# Fitting an antibody Fv to an acidic surface of an HMA domain

A surface that mixes carboxylates with small residues and exposed backbone poses a difficult chemical problem. A binder must replace the water around the polar groups while fitting closely against side chains that offer little to grip. The target here, an HMA domain-containing protein from the Terrabacteria group, presents such a surface across its helices and adjoining loops. All structures and binding outcomes below are computational predictions, not experimental measurements.

Target sequence: MTSPSTSGSCCSSDGSCGSATAADGQGVGVTTVYKVSGMTCGHCEGAVSKEISALDGVTAVKAVAASGEVTVTSGAPLEEEAVRAAVDEAGYELVGTA

Starting Fv: VH: QVQLKESGPGLVAPSQSLSITCTVSGFSLSLHRANWVRQPPGKGLEWLGMIDRNGSTEYNSALKSRLSISKDNSKSQVFLKMNSLHTDDTARYYCARRTGLGFQYWGQGTTLTVSS VL: DIQMTQSPASLSASVGETVTITCRASGNIDDELAWYQQKQGKSPQLLVYYGDHLFDGVPSRFSGSGSGTQYSLKINSLQPEDFGSYYCQHNFDYPLTFGGGTKLEIK

Predicted starting complex, target first:
Amino acid sequence: MTSPSTSGSCCSSDGSCGSATAADGQGVGVTTVYKVSGMTCGHCEGAVSKEISALDGVTAVKAVAASGEVTVTSGAPLEEEAVRAAVDEAGYELVGTA
Amino acid sequence: QVQLKESGPGLVAPSQSLSITCTVSGFSLSLHRANWVRQPPGKGLEWLGMIDRNGSTEYNSALKSRLSISKDNSKSQVFLKMNSLHTDDTARYYCARRTGLGFQYWGQGTTLTVSS
Amino acid sequence: DIQMTQSPASLSASVGETVTITCRASGNIDDELAWYQQKQGKSPQLLVYYGDHLFDGVPSRFSGSGSGTQYSLKINSLQPEDFGSYYCQHNFDYPLTFGGGTKLEIK
């Protein structure tokens, strides 16, 4: 990875990758909650967040290891296979949507 | 299942160019990164470079001027090219897939000998 | 670029002993450190990630520790199958680099 890493601490509980739904003014944007298995602490939240943030159209990501939930805001619905590959690249497994 | 397999010329003369192909299966190069790592006989591992999903690359700083990594997503192939070969480029060349955990998936490697 | 200094370069030990291999990064790698085992004639295999997380299927006699720039791999109760080479590697930033390796020989 070429990005500066913020994953050195245990997963930031304040993954403030924006949780705003599409209701912010213009109604553009989709929020989807994914279930990801294997996240055990702060490194995994950071890794998943970075990989999903690199997908086209993603504007916000919040990963929470305790629940296994990853909230993603994007301009249009994301291809599940692209999200799965991003989660796989982080080292974890996409198990579904919430 | 994820698999990677390297194929190369085996023996090349000094000053010539190396071309090695990695054929992958069980994952898509349009969605996943690929890496090259080499190991000279009896020596350690040396990362050579990476090609990202969108085709952008990163290289080992010491070898950057001689390296080129490219791919063909539709053929599931990653290519390593190295110019101006020296005898100390003799090594086993691996392609590998790295995740946030590390290099989880490795090919068996292919040996390159650079000798006149 | 971040350089990894691994020690010792070689190590001989008896079955049942405990050994420790160390790895020092030339800059902070934020626990982005992996350890690999390589048996003679085979590809490397991931043992430890994030400095102290054991990869799935790796025996519990292996453990990693450390933070910042200083990391260790410990092998308790050494077994004959633990013979081989060990490498550390950082995943913090490009370029990626490996330590020089440790060759572990069982007496």
């Amino acid at each position: 990875m070429t990005s500066p890493s913020t994953s050195g601490s245990c997963c930031s509980s304040d993954g403030s990758c924006g949780s705003a739904t599409a209701a912010d003014g213009q109604g553009v944007g989709v929020t989807t909650v994914y279930k990801v298995s294997g996240m055990t602490c702060g490194h995994c939240e950071g890794a998943v967040s970075k990989e999903i943030s690199a997908l086209d159209g993603v504007t916000a990501v919040k990963a929470v290891a305790a629940s296994g939930e990853v909230t993603v805001t994007s301009g249009a619905p994301l291809e599940e296979e692209a999200v799965r590959a991003a989660v796989d690249e982080a080292g974890y497994e996409l198990v579904g949507t919430a | 299942q994820v698999q990677l397999k390297e194929s190369g010329p085996g023996l090349v003369a000094p000053s010539q160019s190396l071309s090695i192909t990695c054929t992958v299966s069980g994952f898509s190069l349009s969605l996943h990164r690929a890496n090259w790592v080499r190991q000279p006989p009896g020596k350690g591992l040396e990362w050579l470079g990476m090609i990202d999903r969108n085709g952008s690359t990163e290289y080992n700083s010491a070898l950057k001027s001689r390296l080129s990594i490219s791919k063909d997503n539709s053929k599931s192939q990653v290519f390593l090219k190295m110019n101006s070969l020296h005898t100390d480029d003799t090594a086993r060349y691996y392609c590998a897939r790295r995740t946030g955990l590390g290099f989880q998936y490795w090919g068996q490697g292919t040996t390159l000998t650079v000798s006149s | 670029d971040i350089q990894m200094t691994q020690s010792p370069a070689s190590l001989s030990a008896s079955v049942g002993e405990t050994v420790t291999i160390t790895c020092r990064a030339s800059g902070n790698i934020d626990d982005e450190l992996a350890w690999y085992q390589q048996k003679q004639g085979k590809s490397p295999q991931l043992l430890v990630y994030y400095g102290d997380h054991l990869f799935d299927g790796v025996p519990s006699r292996f453990s990693g520790s450390g933070s910042g720039t200083q990391y260790s791999l410990k092998i308790n109760s050494l077994q004959p199958e633990d013979f081989g080479s060990y490498y550390c590697q950082h995943n913090f930033d490009y370029p990626l680099t490996f330590g020089g390796g440790t060759k572990l020989e069982i007496k």

Binder residues are marked HC (heavy chain) or LC (light chain) and numbered sequentially along each chain. In the starting model, HC L31 and HC H32 rest against target A85, HC arginines pair with target E51 and E89, and LC Y50 hydrogen bonds to target Y92. Each candidate is made from, and compared with, the best design so far, called the parent.

## 1. HC R33D

With HC R33D, predicted affinity is much lower. The arginine forms salt bridges with target E51 and E89 and a backbone hydrogen bond to the latter, whereas the aspartate candidate cannot be placed reliably on the target. Charge reversal probably turns attraction into repulsion.

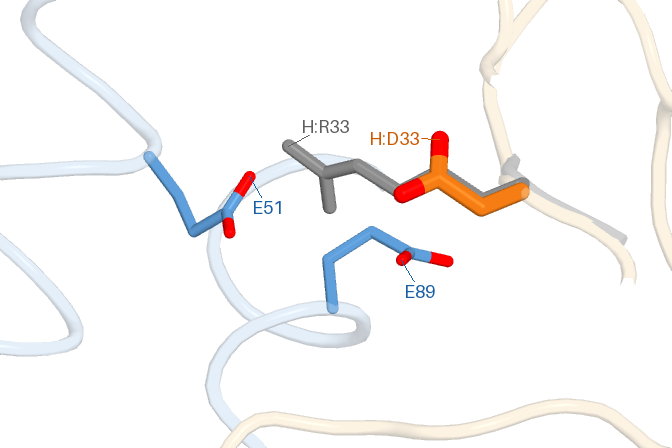
HC R33D is shown beside target E51 and E89, with the old side chain gray, the new one orange and target residues blue. Throughout, dashed lines are the polar contacts of just the one model drawn; some don't hold up in repeat predictions, and the text doesn't count them.

## 2. HC L101K

HC L101K is expected to enhance affinity, and this candidate becomes the parent. Leucine simply lies against target G91; lysine hydrogen bonds to its backbone and also reaches target Y92. HC T99 now meets target G91, and LC H53 meets target C41. Lysine plausibly suits this loop because its methylenes can pack while its amine serves an exposed carbonyl.

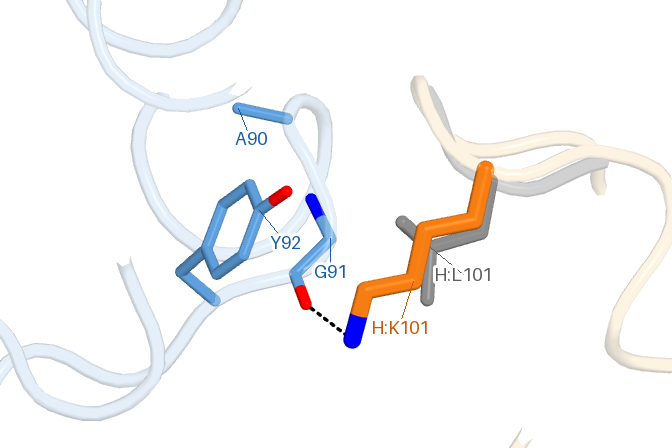
HC L101K is shown with target A90, G91 and Y92.

## 3. HC L31P/LC D31Y

The pair HC L31P/LC D31Y lowers predicted affinity and is discarded. Both positions keep their partners, target A85 and H43 respectively, but LC Y50 loses contact with target C41. Proline may constrain its loop, or tyrosine may crowd its neighbours; the effects cannot be separated.

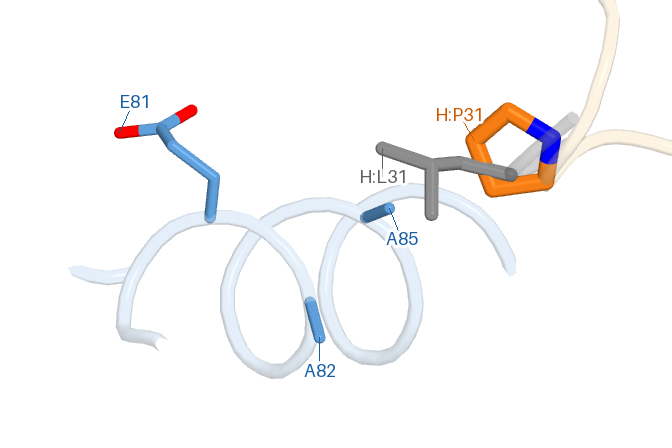
HC L31P is shown with target E81, A82 and A85.

## 4. HC H32Y

For HC H32Y, predicted affinity is higher, and the mutation is carried forward. Tyrosine preserves histidine's packing against target A85 and E89, adds target D88, and moves the hydrogen bond from target E89 to D88. The longer reach of the phenol may explain the gain, although the binder also shifts: HC L31 meets target A82, and HC R53 trades its salt bridge with target E51 for a hydrogen bond to the backbone of target A54.

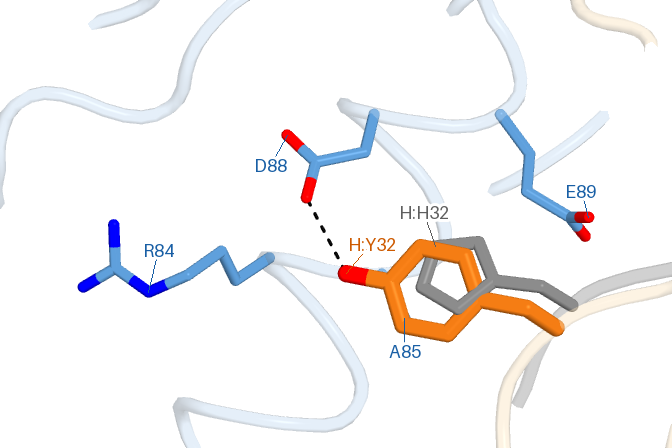
HC H32Y is shown with target R84, A85, D88 and E89.

## 5. HC K101I

HC K101I is expected to reduce affinity, so lysine stays. Isoleucine only grazes target G91, giving up the hydrogen bond there and the packing against target Y92. HC R33 also loses its backbone hydrogen bond to target E89. Since leucine is likewise inferior, this position appears to need a long side chain ending in a donor.

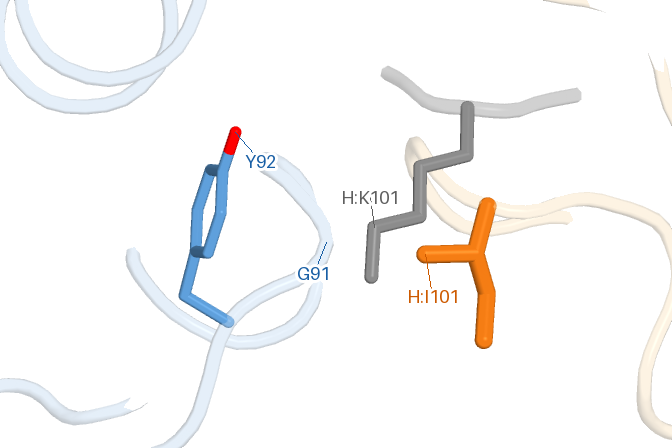
HC K101I is shown with target G91 and Y92.

## 6. HC Y32N/R53K

Combining HC Y32N/R53K gives much lower predicted affinity, and the parent stands. In a shifted complex, asparagine hydrogen bonds to target E89 and the backbone of target A85, but no longer engages target D88. Lysine loses arginine's bond to target A54 and merely brushes that residue and target L55. The new hydrogen bonds apparently fail to offset these combined losses.

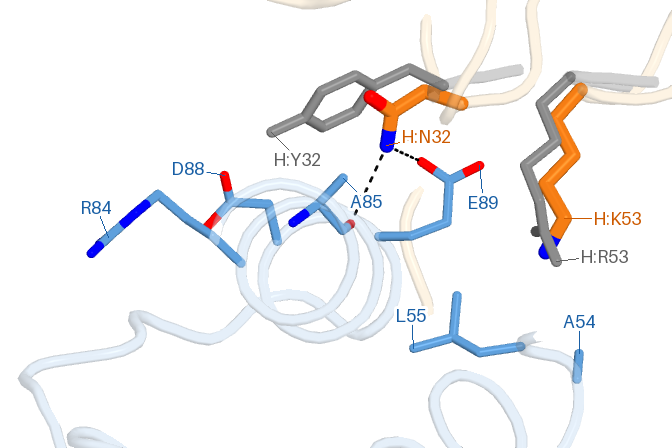
HC Y32N/R53K is shown with target A54, L55, A85, D88 and E89.

## 7. HC Y32L

With HC Y32L, predicted affinity is lower, and tyrosine is retained. Leucine still covers target A85 and E89 but neither packs against nor bonds to target D88. HC R97 gains a hydrogen bond to the backbone of target D88, while HC L31 parts from target E81. Hydrophobic contact alone seems insufficient here.

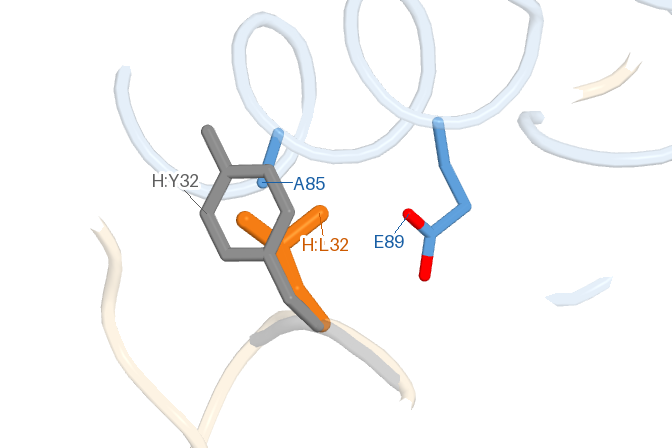
HC Y32L is shown with target A85 and E89, the parent overlaid on the new pose.

## 8. LC Y50R

The mutation LC Y50R is expected to reduce affinity and is not kept. Arginine retains a hydrogen bond to target Y92 and adds one to the backbone of target A90, but abandons target C41 and H43. The binder moves, and HC K101 loses its bond to target G91 and its packing against target Y92. These disruptions probably outweigh the added bond.

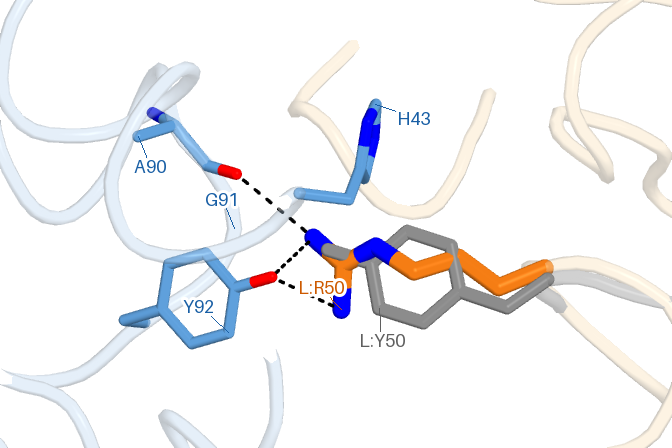
LC Y50R is shown with target H43, A90, G91 and Y92, the parent overlaid on the new pose.

## 9. HC R53K/LC F92D

Together, HC R53K/LC F92D give higher predicted affinity, and both enter the parent. Lysine replaces the hydrogen bond to the backbone of target A54 with a glancing contact at target L55. Neither residue at LC 92 touches the target consistently. The contacts do not explain the gain, and neither mutation can be credited alone.

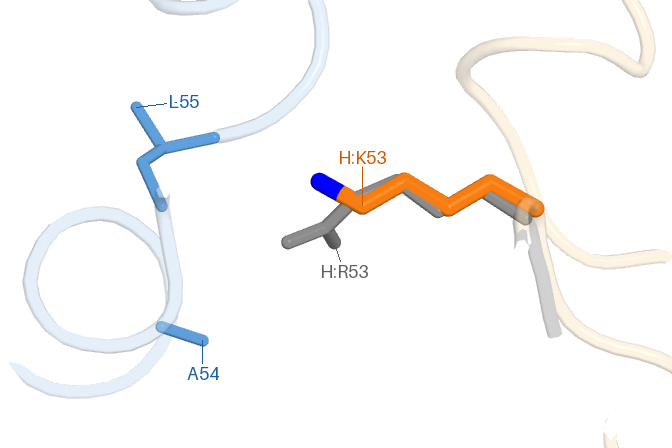
HC R53K is shown with target A54 and L55.

## 10. HC Y32L

Applied to the updated parent, HC Y32L again lowers predicted affinity and is dropped. As before, leucine keeps target A85 and E89 but loses target D88. HC R97 gains a bond to the backbone of target D88 and a salt bridge with target E89, apparently without compensating. The preference for tyrosine thus holds in both backgrounds.

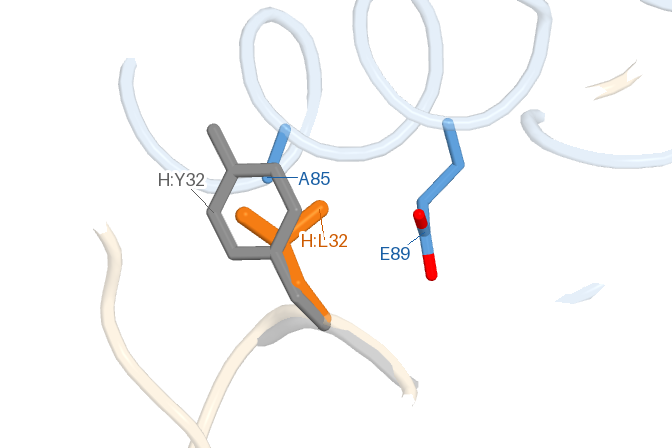
HC Y32L is shown with target A85 and E89, the parent overlaid on the new pose.

## 11. LC Y50Q

For LC Y50Q, predicted affinity is lower, leaving the parent unchanged. Glutamine maintains contact with target H43 but loses target C41 and the hydrogen bond to target Y92, although HC T99 gains contact with target E89. A flexible amide seems unable to span both target loops as the phenol does.

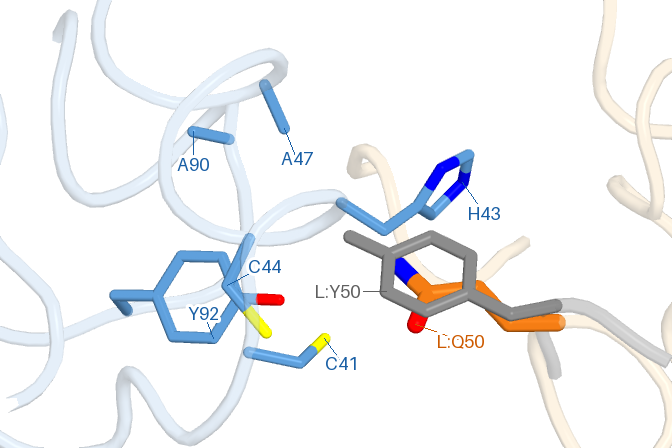
LC Y50Q is shown with target residues including C41, H43 and Y92.

## 12. HC L31I

HC L31I is expected to reduce affinity greatly, so leucine remains. Both isomers sit against target E81 and A85, and LC D31 even gains contact with target H43. Branching nearer the backbone might strain the loop, but the contacts do not account for so large a loss.

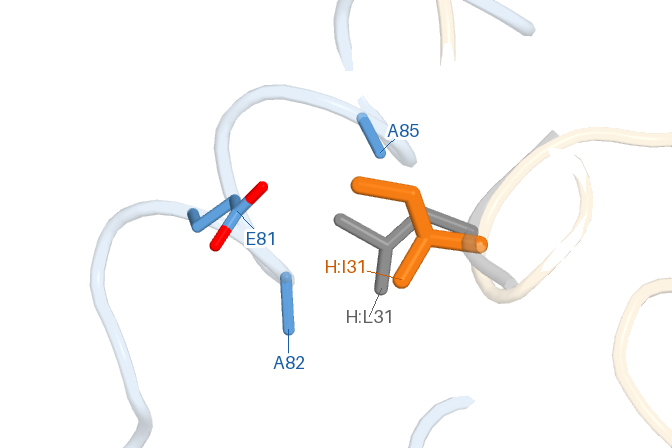
HC L31I is shown with target E81, A82 and A85.

## 13. HC Y32R/T99M

The candidate HC Y32R/T99M has much lower predicted affinity and is set aside. Arginine replaces tyrosine's hydrogen bond with salt bridges to target E81 and D88, while methionine extends threonine's packing from target G91 to D88 and E89. Target E89 gains a salt bridge with HC R97 but loses packing with HC R33. The cost of desolvating charged groups may exceed the benefit, though neither mutation is isolated.

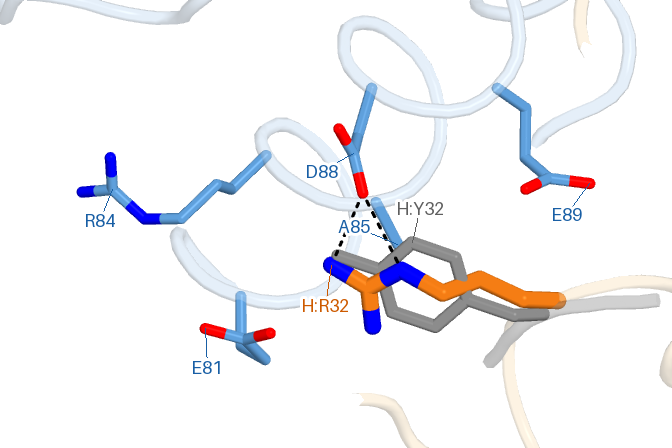
HC Y32R is shown with target E81, R84, A85, D88 and E89.

## 14. HC Y32W/LC Y50W

With HC Y32W/LC Y50W, predicted affinity is far lower, and both tyrosines stay. The HC tryptophan keeps the same packing partners without bonding to target D88. The LC tryptophan moves from target C41 and H43 onto G91 and Y92, also losing its hydrogen bond. As the binder shifts, HC L31 releases target A85, and target G91 loses its packing with HC T99 and its bond to HC K101. One or both larger rings may fit poorly.

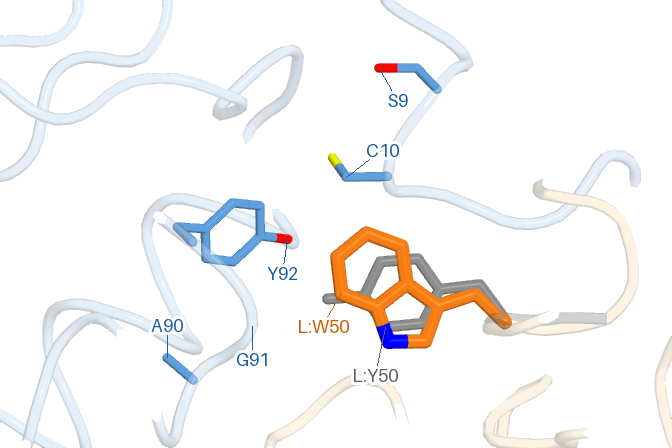
LC Y50W is shown with target S9, C10, A90, G91 and Y92, the parent overlaid on the new pose.

## 15. LC D30L

LC D30L leaves predicted affinity essentially unchanged and is not adopted. Aspartate and leucine each only skim target H43, which suggests that side-chain chemistry matters little at this edge.

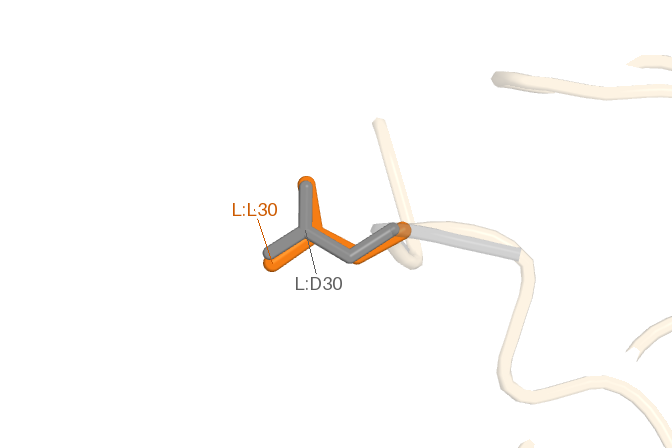
LC D30L is shown with no target residue near enough to draw.

## 16. HC R98V

After HC R98V, predicted affinity is about the same, and the parent is kept. Both residues make only marginal contact with target E89. A positive charge near this acidic surface seems to add little without direct pairing.

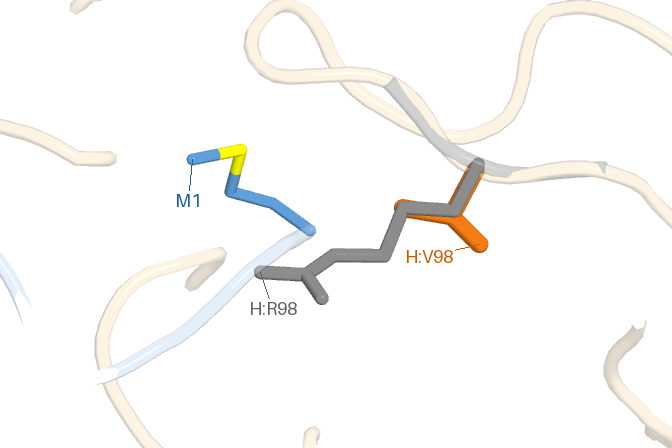
HC R98V is shown with target M1, the parent overlaid on the new pose.

## What the target wants from a binder

The best design is candidate 9, which carries HC H32Y/R53K/L101K and LC F92D. Its predicted affinity is much higher than that of the starting Fv, and its interface is modelled with confidence.

Final Fv: VH: QVQLKESGPGLVAPSQSLSITCTVSGFSLSLYRANWVRQPPGKGLEWLGMIDKNGSTEYNSALKSRLSISKDNSKSQVFLKMNSLHTDDTARYYCARRTGKGFQYWGQGTTLTVSS VL: DIQMTQSPASLSASVGETVTITCRASGNIDDELAWYQQKQGKSPQLLVYYGDHLFDGVPSRFSGSGSGTQYSLKINSLQPEDFGSYYCQHNDDYPLTFGGGTKLEIK

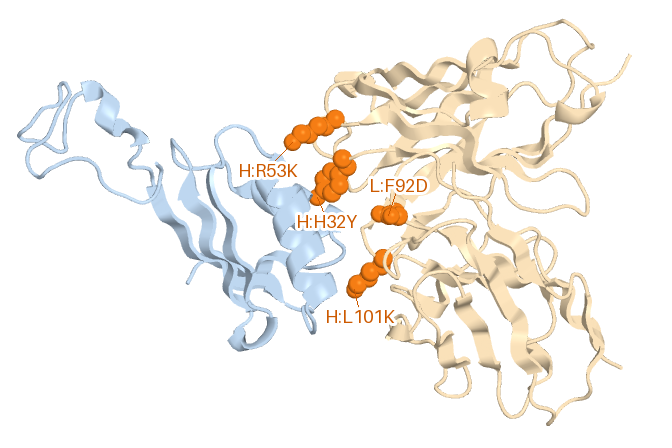
The final complex is shown with the target pale blue, the binder pale orange and the side chains that differ from the start as orange spheres.

The predictions favor arginine at HC 33, pairing with target E51 and E89, alongside a backbone hydrogen bond between HC G100 and target E89. They favor side chains that both pack and hydrogen bond: tyrosine at HC 32 for target A85, D88 and E89, lysine at HC 101 for target G91 and Y92, and tyrosine at LC 50 for target C41, H43 and Y92. Leucine is preferred at HC 31, against target E81 and A85, while HC T99 adds packing at target G91.

They disfavor an acid at HC 33, isoleucine at HC 31, aliphatic residues at HC 101, and the tested replacements for either tyrosine. The peripheral positions LC 30 and HC 98 tolerate the mutations tried. Overall, the predictions favor well-placed donors on closely fitting side chains over added bulk or charge.